Antibody Fv design against a bacterial nucleotidyl transferase domain

A glycine just past the end of a helix marked this site, its backbone unshielded by any side chain. It belonged to the target, a bacterial polymerase nucleotidyl transferase domain-containing protein. All structures and outcomes were computed, and none was confirmed by experiment.

Target sequence: MADDAVIKRLKAMNHQLNKDFGVSKIGIFGSYARGNYDKDSDLDVLIEFDRPVNLFEFSRLKTFLTNQLGIQVDLVTPGALKPLIKDKILKSVSYI

Starting Fv: VH: QVQLQESGPGLVKPSQTLSLTCTVSAYSDTGFTFWNWIRQHPGKGLEWIGYITYSGSTVYNPSLKSRVTISRDTSKNQFSLKLSSVTAADTAVYYCARSDVLGLLESWGQGTTLTVSS VL: DIQMTQSPSSLSASVGDRVTITCRASQNINNLLAWYQQKPGKVPKPLIYSDGTLQSGVPSRFSGSGSGTDFTLTISSLQPEDVATYFCHQTYSTPTTFGAGTKLELK

In silico complex, binder last:
Amino acid sequence: MADDAVIKRLKAMNHQLNKDFGVSKIGIFGSYARGNYDKDSDLDVLIEFDRPVNLFEFSRLKTFLTNQLGIQVDLVTPGALKPLIKDKILKSVSYI
Amino acid sequence: QVQLQESGPGLVKPSQTLSLTCTVSAYSDTGFTFWNWIRQHPGKGLEWIGYITYSGSTVYNPSLKSRVTISRDTSKNQFSLKLSSVTAADTAVYYCARSDVLGLLESWGQGTTLTVSS
Amino acid sequence: DIQMTQSPSSLSASVGDRVTITCRASQNINNLLAWYQQKPGKVPKPLIYSDGTLQSGVPSRFSGSGSGTDFTLTISSLQPEDVATYFCHQTYSTPTTFGAGTKLELK
């Protein structure tokens, strides 16, 4: 399972993430969500937006989260997931 | 148990660059870890200077941003502070400290006094 | 920047007294607040974080409460070893900021 402190930090940022970046949903998946991460793993973050977001805004969000969480963030949208793995990831996501 | 120790000069002249090093022992560097510099002015409170993350990203206090650089040497388990163009206002005790993702400063070095004097 | 207003700046109390120190943030900090104790000649030590969680080795006479912008550190029965300066610290946004401190002395 994901680290309680990371989830608490993300929950505290929910309003800012929506206001400054257009985030409507945020969740953690992958090795951190399963609790089997190591020190060099990226944090896998699933993101949905409530407005259009261009590539520069997406990169800014990735950098912001990396700075706030102190670990490299791998930022993914549901539309970017390959069909073979999409259903598995969506079933395993720990939404904030 | 994480241990931190500051090292550097005790006295620096105005306009020079302060250079401090924090050596981290008894703990492996991990993600979700923030390596901070904090200072305490004589008779005043605490001021956060900035941090460097496990991945090497830095965030600085805007009041100092133009003068401060924080860097790390992972091969030596060290991180460093450089503060340029010092004045008497920079006289303080300087601490390095480790924080978690929630920002709690859980482990502190013993502090090193910097005096800026002509 | 988020301003942290701490009061009182100093106080004197007797052993056994209930002591209350307050901290007010200039905006909502979502309970991301820490309390530190700094005894004379020593480095600051974390006491309490967030929702009032006591840090390792901190006596149960210490408690933290509050939400939003108003936070309180309470010592239920003052002991001689509690003579120190106490700081609040918001960790919600950078730059993280401290209160000016409360110097606690014995009467």

Numbering is sequential along each chain, not an antibody scheme. Binder residues carry VH or VL, and all others are the target's. The glycine, Gly70, lay in a loop with Ile71 and Gln72, after helical Thr66 to Leu69. The site also included a helix running from Ala5 to Ala12, along with Tyr32, Tyr37 and Lys39. Each round was compared with the working design, the best so far.

Round 1 combined VH Phe32→Leu with VL Ser50→Ile, and the model suggested looser binding. In CDR-H1, the phenylalanine had rested against Val6, Tyr32 and Ile71 and made a backbone hydrogen bond with Gly70. Leucine reached only Tyr37 and Ile71. In CDR-L2, isoleucine could not keep the serine's hydrogen bond to Lys8, so either replacement may have been costly.

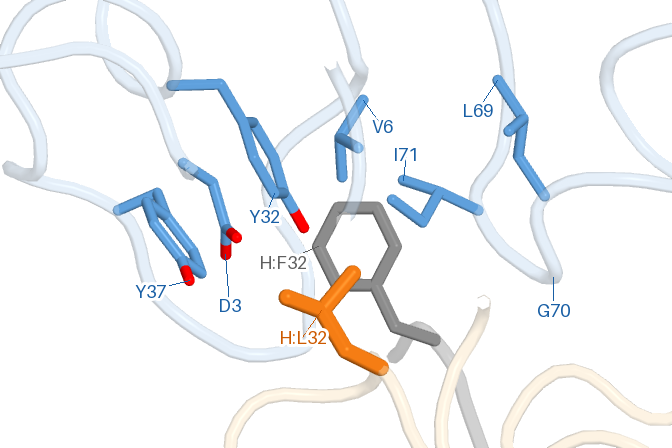
VH Phe32→Leu near Val6, Tyr32, Tyr37 and Ile71, with the old side chain gray, the new one orange and target residues blue. Only one of the repeated predictions is pictured each time, with dashes for its possible hydrogen bonds; the description keeps to bonds found in a majority of the models.

In round 2, VH Phe32→Gly with VL Tyr92→Phe made the Fv a far worse predicted binder. The pair removed the CDR-H1 ring and the hydroxyl of a CDR-L3 residue whose backbone bonded to Arg9. No reliable complex emerged, so new contacts could not be read.

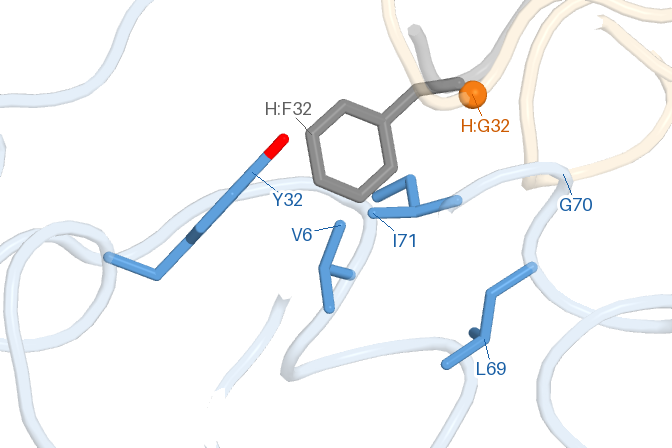
VH Phe32→Gly beside Val6, Tyr32 and Ile71.

Round 3's mutant, VH Tyr54→Asn with VH Val101→Met, was expected to bind far less avidly. The CDR-H2 tyrosine had touched Lys39 and hydrogen-bonded to Asp40, while the CDR-H3 valine had nestled among Ala5, Val6, Arg9 and Leu69. The variant could not be placed dependably, and the cause stayed unresolved.

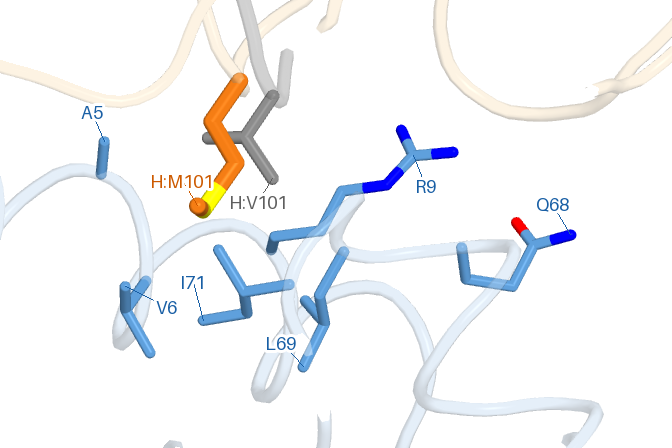
VH Val101→Met among Ala5, Val6, Arg9 and Leu69.

Taken alone in round 4, VH Phe32→Tyr was predicted to bind far less tightly, with an uncertain placement. Only a hydroxyl had been added, which suggested that the space by Val6 and Ile71 had little room for a polar tip.

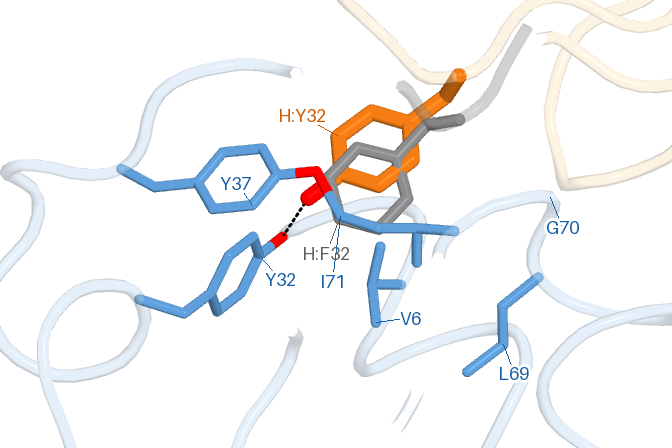
VH Phe32→Tyr near Val6, Tyr32 and Ile71.

With VH Phe32→Met and VH Leu102→Tyr in round 5, the modeled hold was far looser. A flexible chain replaced the ring, and a bulky aromatic replaced the CDR-H3 leucine lying against Ala5, Lys8 and Arg9. No trustworthy arrangement was available to separate their effects.

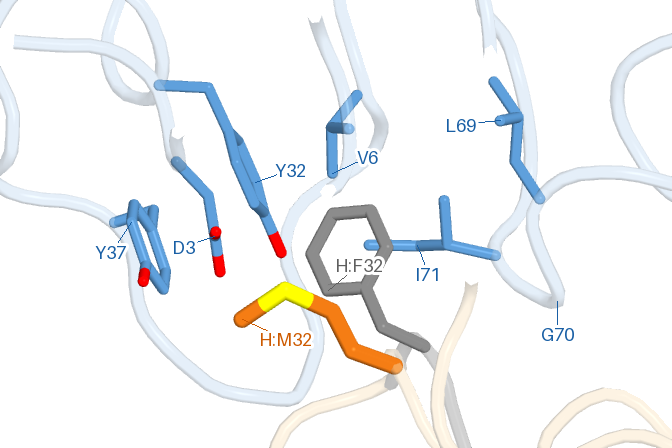
VH Phe32→Met, laid onto the earlier design's pose, near Val6, Tyr32 and Ile71.

For VH Thr53→Leu in round 6, expected binding was weaker. This CDR-H2 position touched Gly70 before and after. Elsewhere, VH Asp29 met Lys39 and VL Asp51 formed a salt bridge with Lys8, but the hydrogen bonds from VH Tyr54 to Asp40 and VL Ser50 to Lys8 disappeared. Leucine may have shifted the fit without adding useful packing.

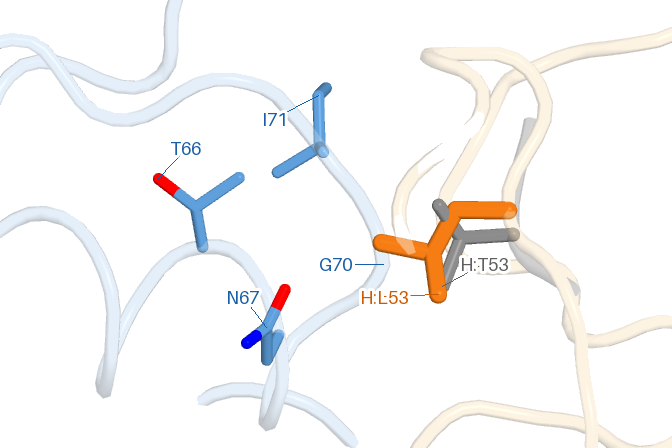
VH Thr53→Leu beside Thr66, Asn67 and Gly70.

Round 7 paired VH Tyr54→Leu with VH Ser57→Asn, both in CDR-H2, and loosened modeled binding. Leucine gave up Lys39 and Asp40 and merely grazed Gly70, while asparagine kept the serine's hydrogen bond to Asn67 and added packing there. VH Phe32 also lost its backbone bond with Gly70.

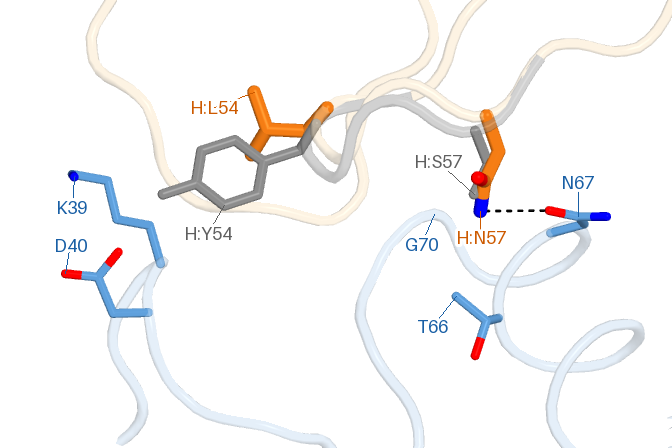
VH Tyr54→Leu and VH Ser57→Asn with Lys39, Asp40, Asn67 and Gly70.

In round 8, VH Gly31→Pro made the Fv a better predicted binder and entered the working design. Glycine had only brushed Lys39 and Gly70, whereas proline sat against Tyr37 and Ile71. Its ring probably supplied nonpolar surface while stiffening CDR-H1. VH Ser55 now reached Ile71 and VH Tyr54 traded Asp40 for the Lys39 backbone, though VL Ser50 released Lys8.

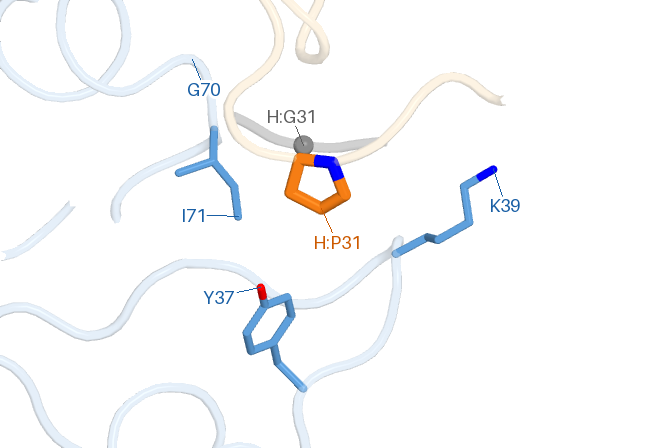
VH Gly31→Pro near Tyr37, Lys39, Gly70 and Ile71.

Round 9's VH Phe32→Ile mutant was expected to bind less avidly. The phenylalanine by then spanned Val6, Tyr32, Tyr37 and Ile71. Isoleucine kept only Ile71 and lost the Gly70 backbone bond, suggesting that hydrophobicity without the ring's reach was insufficient.

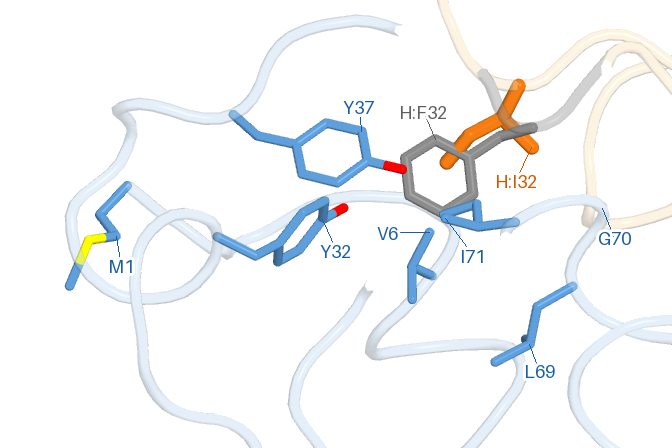
VH Phe32→Ile among Val6, Tyr32, Tyr37 and Ile71.

Round 10 repeated VH Phe32→Gly with VL Tyr92→Phe, now alongside VH Pro31, and the pair was predicted to bind far less tightly. Both backbone bonds, to Gly70 and Arg9, survived, and VL Phe92 gained Ala12. However, all packing at VH position 32 vanished, and VH Tyr54, VH Ser55 and VH Val101 lost contacts. The missing ring was the likelier cause, though it was not tested alone.

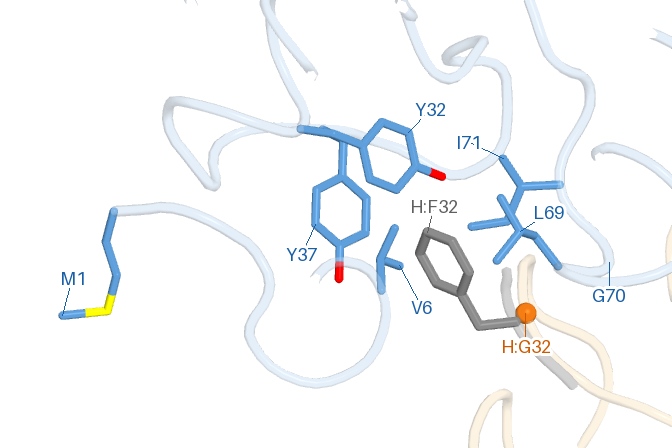
VH Phe32→Gly with Val6, Tyr32, Tyr37, Gly70 and Ile71.

With VH Phe34→Val and VH Leu102→Met in round 11, the computed hold was far looser. The CDR-H1 phenylalanine had covered Gln68, Leu69 and Gly70, a span probably beyond valine, and the leucine had lain along the Ala5 helix. The complex was too uncertain to apportion the loss.

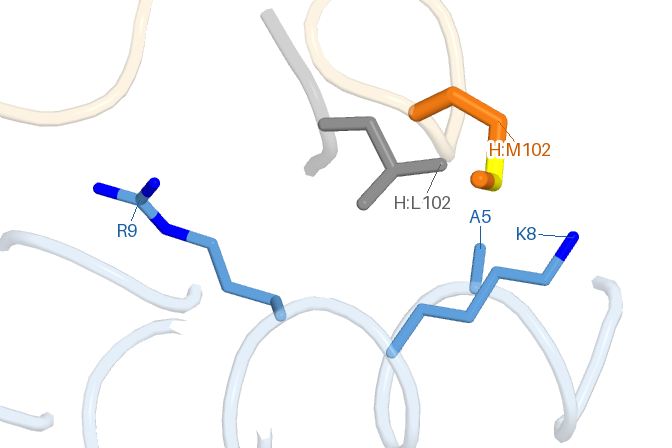
VH Leu102→Met, laid onto the earlier design's pose, beside Ala5, Lys8 and Arg9.

For VH Ser57→Asn in round 12, expected binding was about on par with the working design's, and serine stayed. Both small polar side chains hydrogen-bonded to Asn67. This pointed to VH Tyr54→Leu as round 7's liability, although the background had since changed.

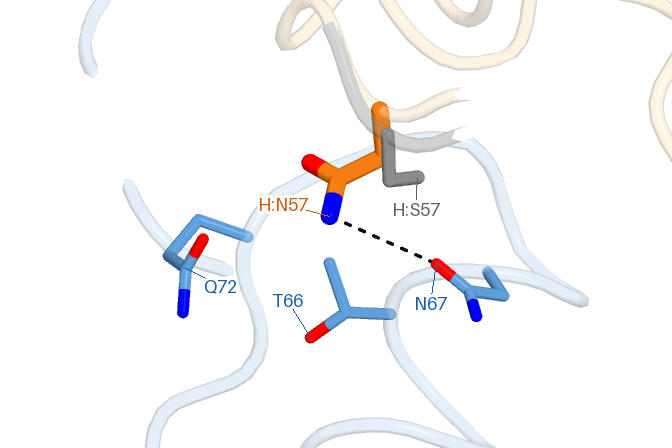
VH Ser57→Asn near Thr66, Asn67 and Gln72.

In round 13, the model suggested that VH Phe32→Leu by itself loosened binding. Leucine retained Val6 and Ile71 but lost Tyr32, Tyr37 and the Gly70 backbone bond. A flat ring apparently suited those aromatic neighbors better than a branched chain did.

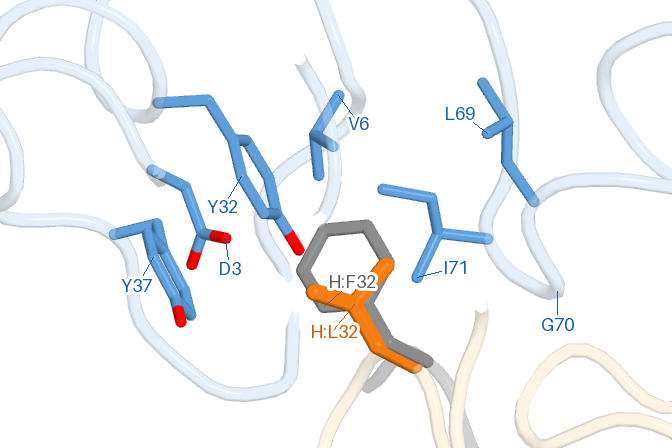
VH Phe32→Leu among Val6, Tyr32, Tyr37 and Ile71.

In round 14, VH Ser55→Thr with VL Tyr92→Asn improved predicted binding, and both were kept. With its extra methyl, the CDR-H2 threonine touched Gln72 as well as Ile71. Asparagine preserved the backbone bond to Arg9, which evidently needed no ring. VH Ser57 gained packing against Asn67, while VL Thr91 lost its backbone bond to Arg9. Neither replacement could be credited alone.

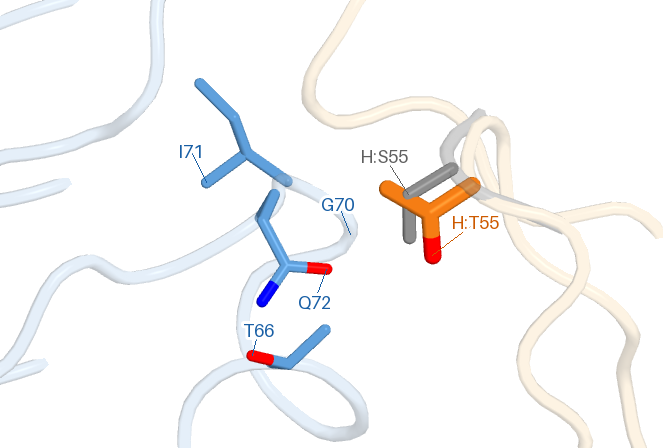
VH Ser55→Thr beside Ile71 and Gln72.

Round 15's mutant, VL Asn30→Tyr with VL Asn92→Gln, was expected to bind less avidly. In CDR-L1, tyrosine still touched Ala12 but lost the asparagine's hydrogen bond to its backbone. Glutamine picked up such a bond and kept Arg9, so the contacts did not readily explain the decline.

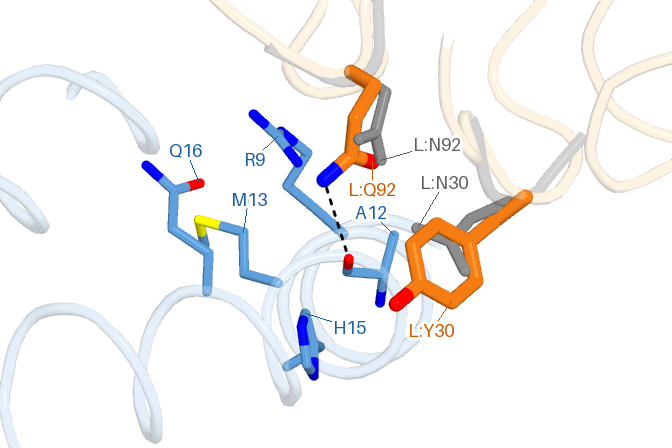
VL Asn30→Tyr and VL Asn92→Gln near Arg9, Ala12 and Gln16.

Taken alone in round 16, VH Thr53→Ile was predicted to bind more tightly, and it joined the working design. Isoleucine kept Gly70 and added Thr66, plausibly because it extended threonine's beta-branched shape with nonpolar bulk. VH Tyr54 left the Lys39 backbone to lie against Gly70 and Ile71 and hydrogen-bond to the Gln72 backbone, while VH Thr55 lost its contacts.

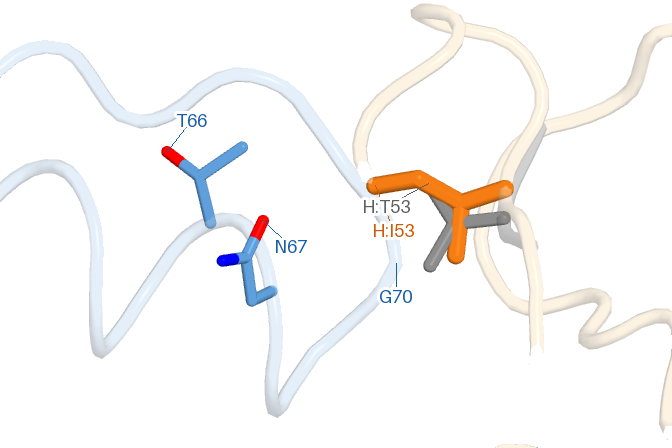
VH Thr53→Ile beside Thr66, Asn67 and Gly70.

With VH Ile53→Leu in round 17, the modeled hold was looser. Leucine kept Gly70 but exchanged Thr66 for Asn67, and VH Tyr54 came off Gly70. Having trailed both threonine and its own isomer, leucine suggested that branching near the backbone mattered here.

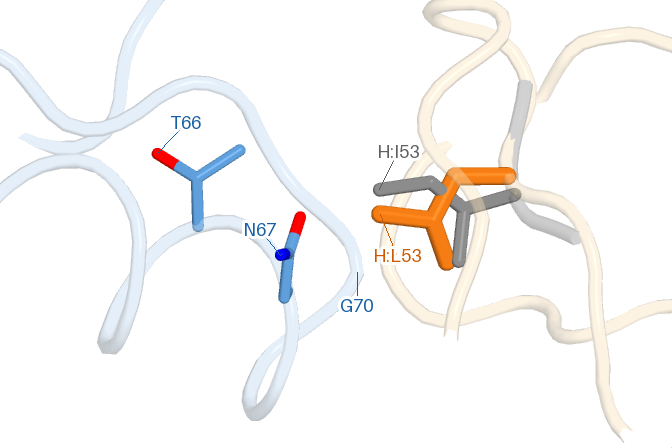
VH Ile53→Leu near Thr66, Asn67 and Gly70.

For VH Tyr51→Asn in round 18, expected binding was roughly unchanged, and tyrosine stayed. The shorter CDR-H2 side chain lost the hydrogen bond to the Asn67 backbone and found no lasting partner, and VH Tyr54 lost Gly70. Those contacts apparently contributed little by themselves.

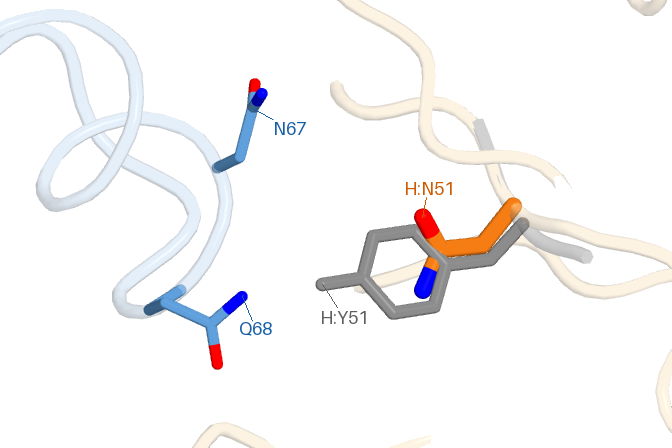
VH Tyr51→Asn beside Asn67 and Gln68.

The best design overall came from round 16 and carried VH Gly31→Pro, VH Thr53→Ile, VH Ser55→Thr and VL Tyr92→Asn. It was predicted to bind far better than the starting Fv, with a confidently modeled interface.

Final Fv: VH: QVQLQESGPGLVKPSQTLSLTCTVSAYSDTPFTFWNWIRQHPGKGLEWIGYIIYTGSTVYNPSLKSRVTISRDTSKNQFSLKLSSVTAADTAVYYCARSDVLGLLESWGQGTTLTVSS VL: DIQMTQSPSSLSASVGDRVTITCRASQNINNLLAWYQQKPGKVPKPLIYSDGTLQSGVPSRFSGSGSGTDFTLTISSLQPEDVATYFCHQTNSTPTTFGAGTKLELK

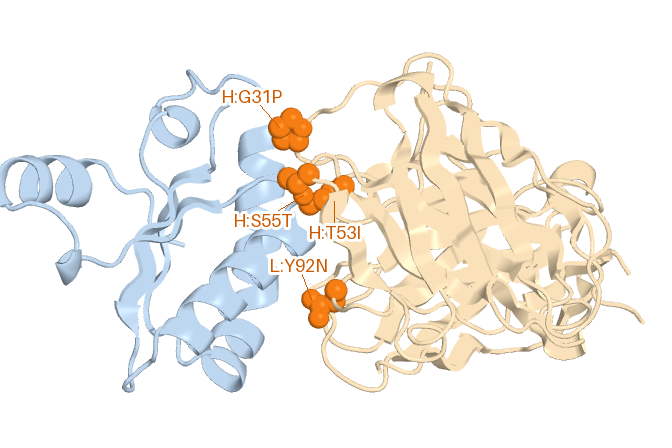
The whole final complex, with the target pale blue, the binder pale orange and side chains differing from the start as orange spheres.

The predictions favored closely fitted nonpolar side chains around the Gly70 loop. VH Phe32 supplied a plain aromatic ring against Val6, Tyr32, Tyr37 and Ile71, with VH Pro31 beside it and beta-branched VH Ile53 over Thr66 and Gly70. VH Tyr54 offered both a ring and a hydrogen bond. It seemed worth keeping, as did VH Phe34, VH Val101 and VH Leu102, though these were only ever replaced in pairs.

On the Ala5 helix, the favored design used compact polar residues: VL Ser50 and VL Asp51 at Lys8, VL Asn92 at Arg9 and VL Asn30 at Ala12. VH positions 51 and 57 tolerated asparagine. The predictions argued most clearly against leucine at VH position 53, and against shrinking VH Phe32 or giving it a hydroxyl.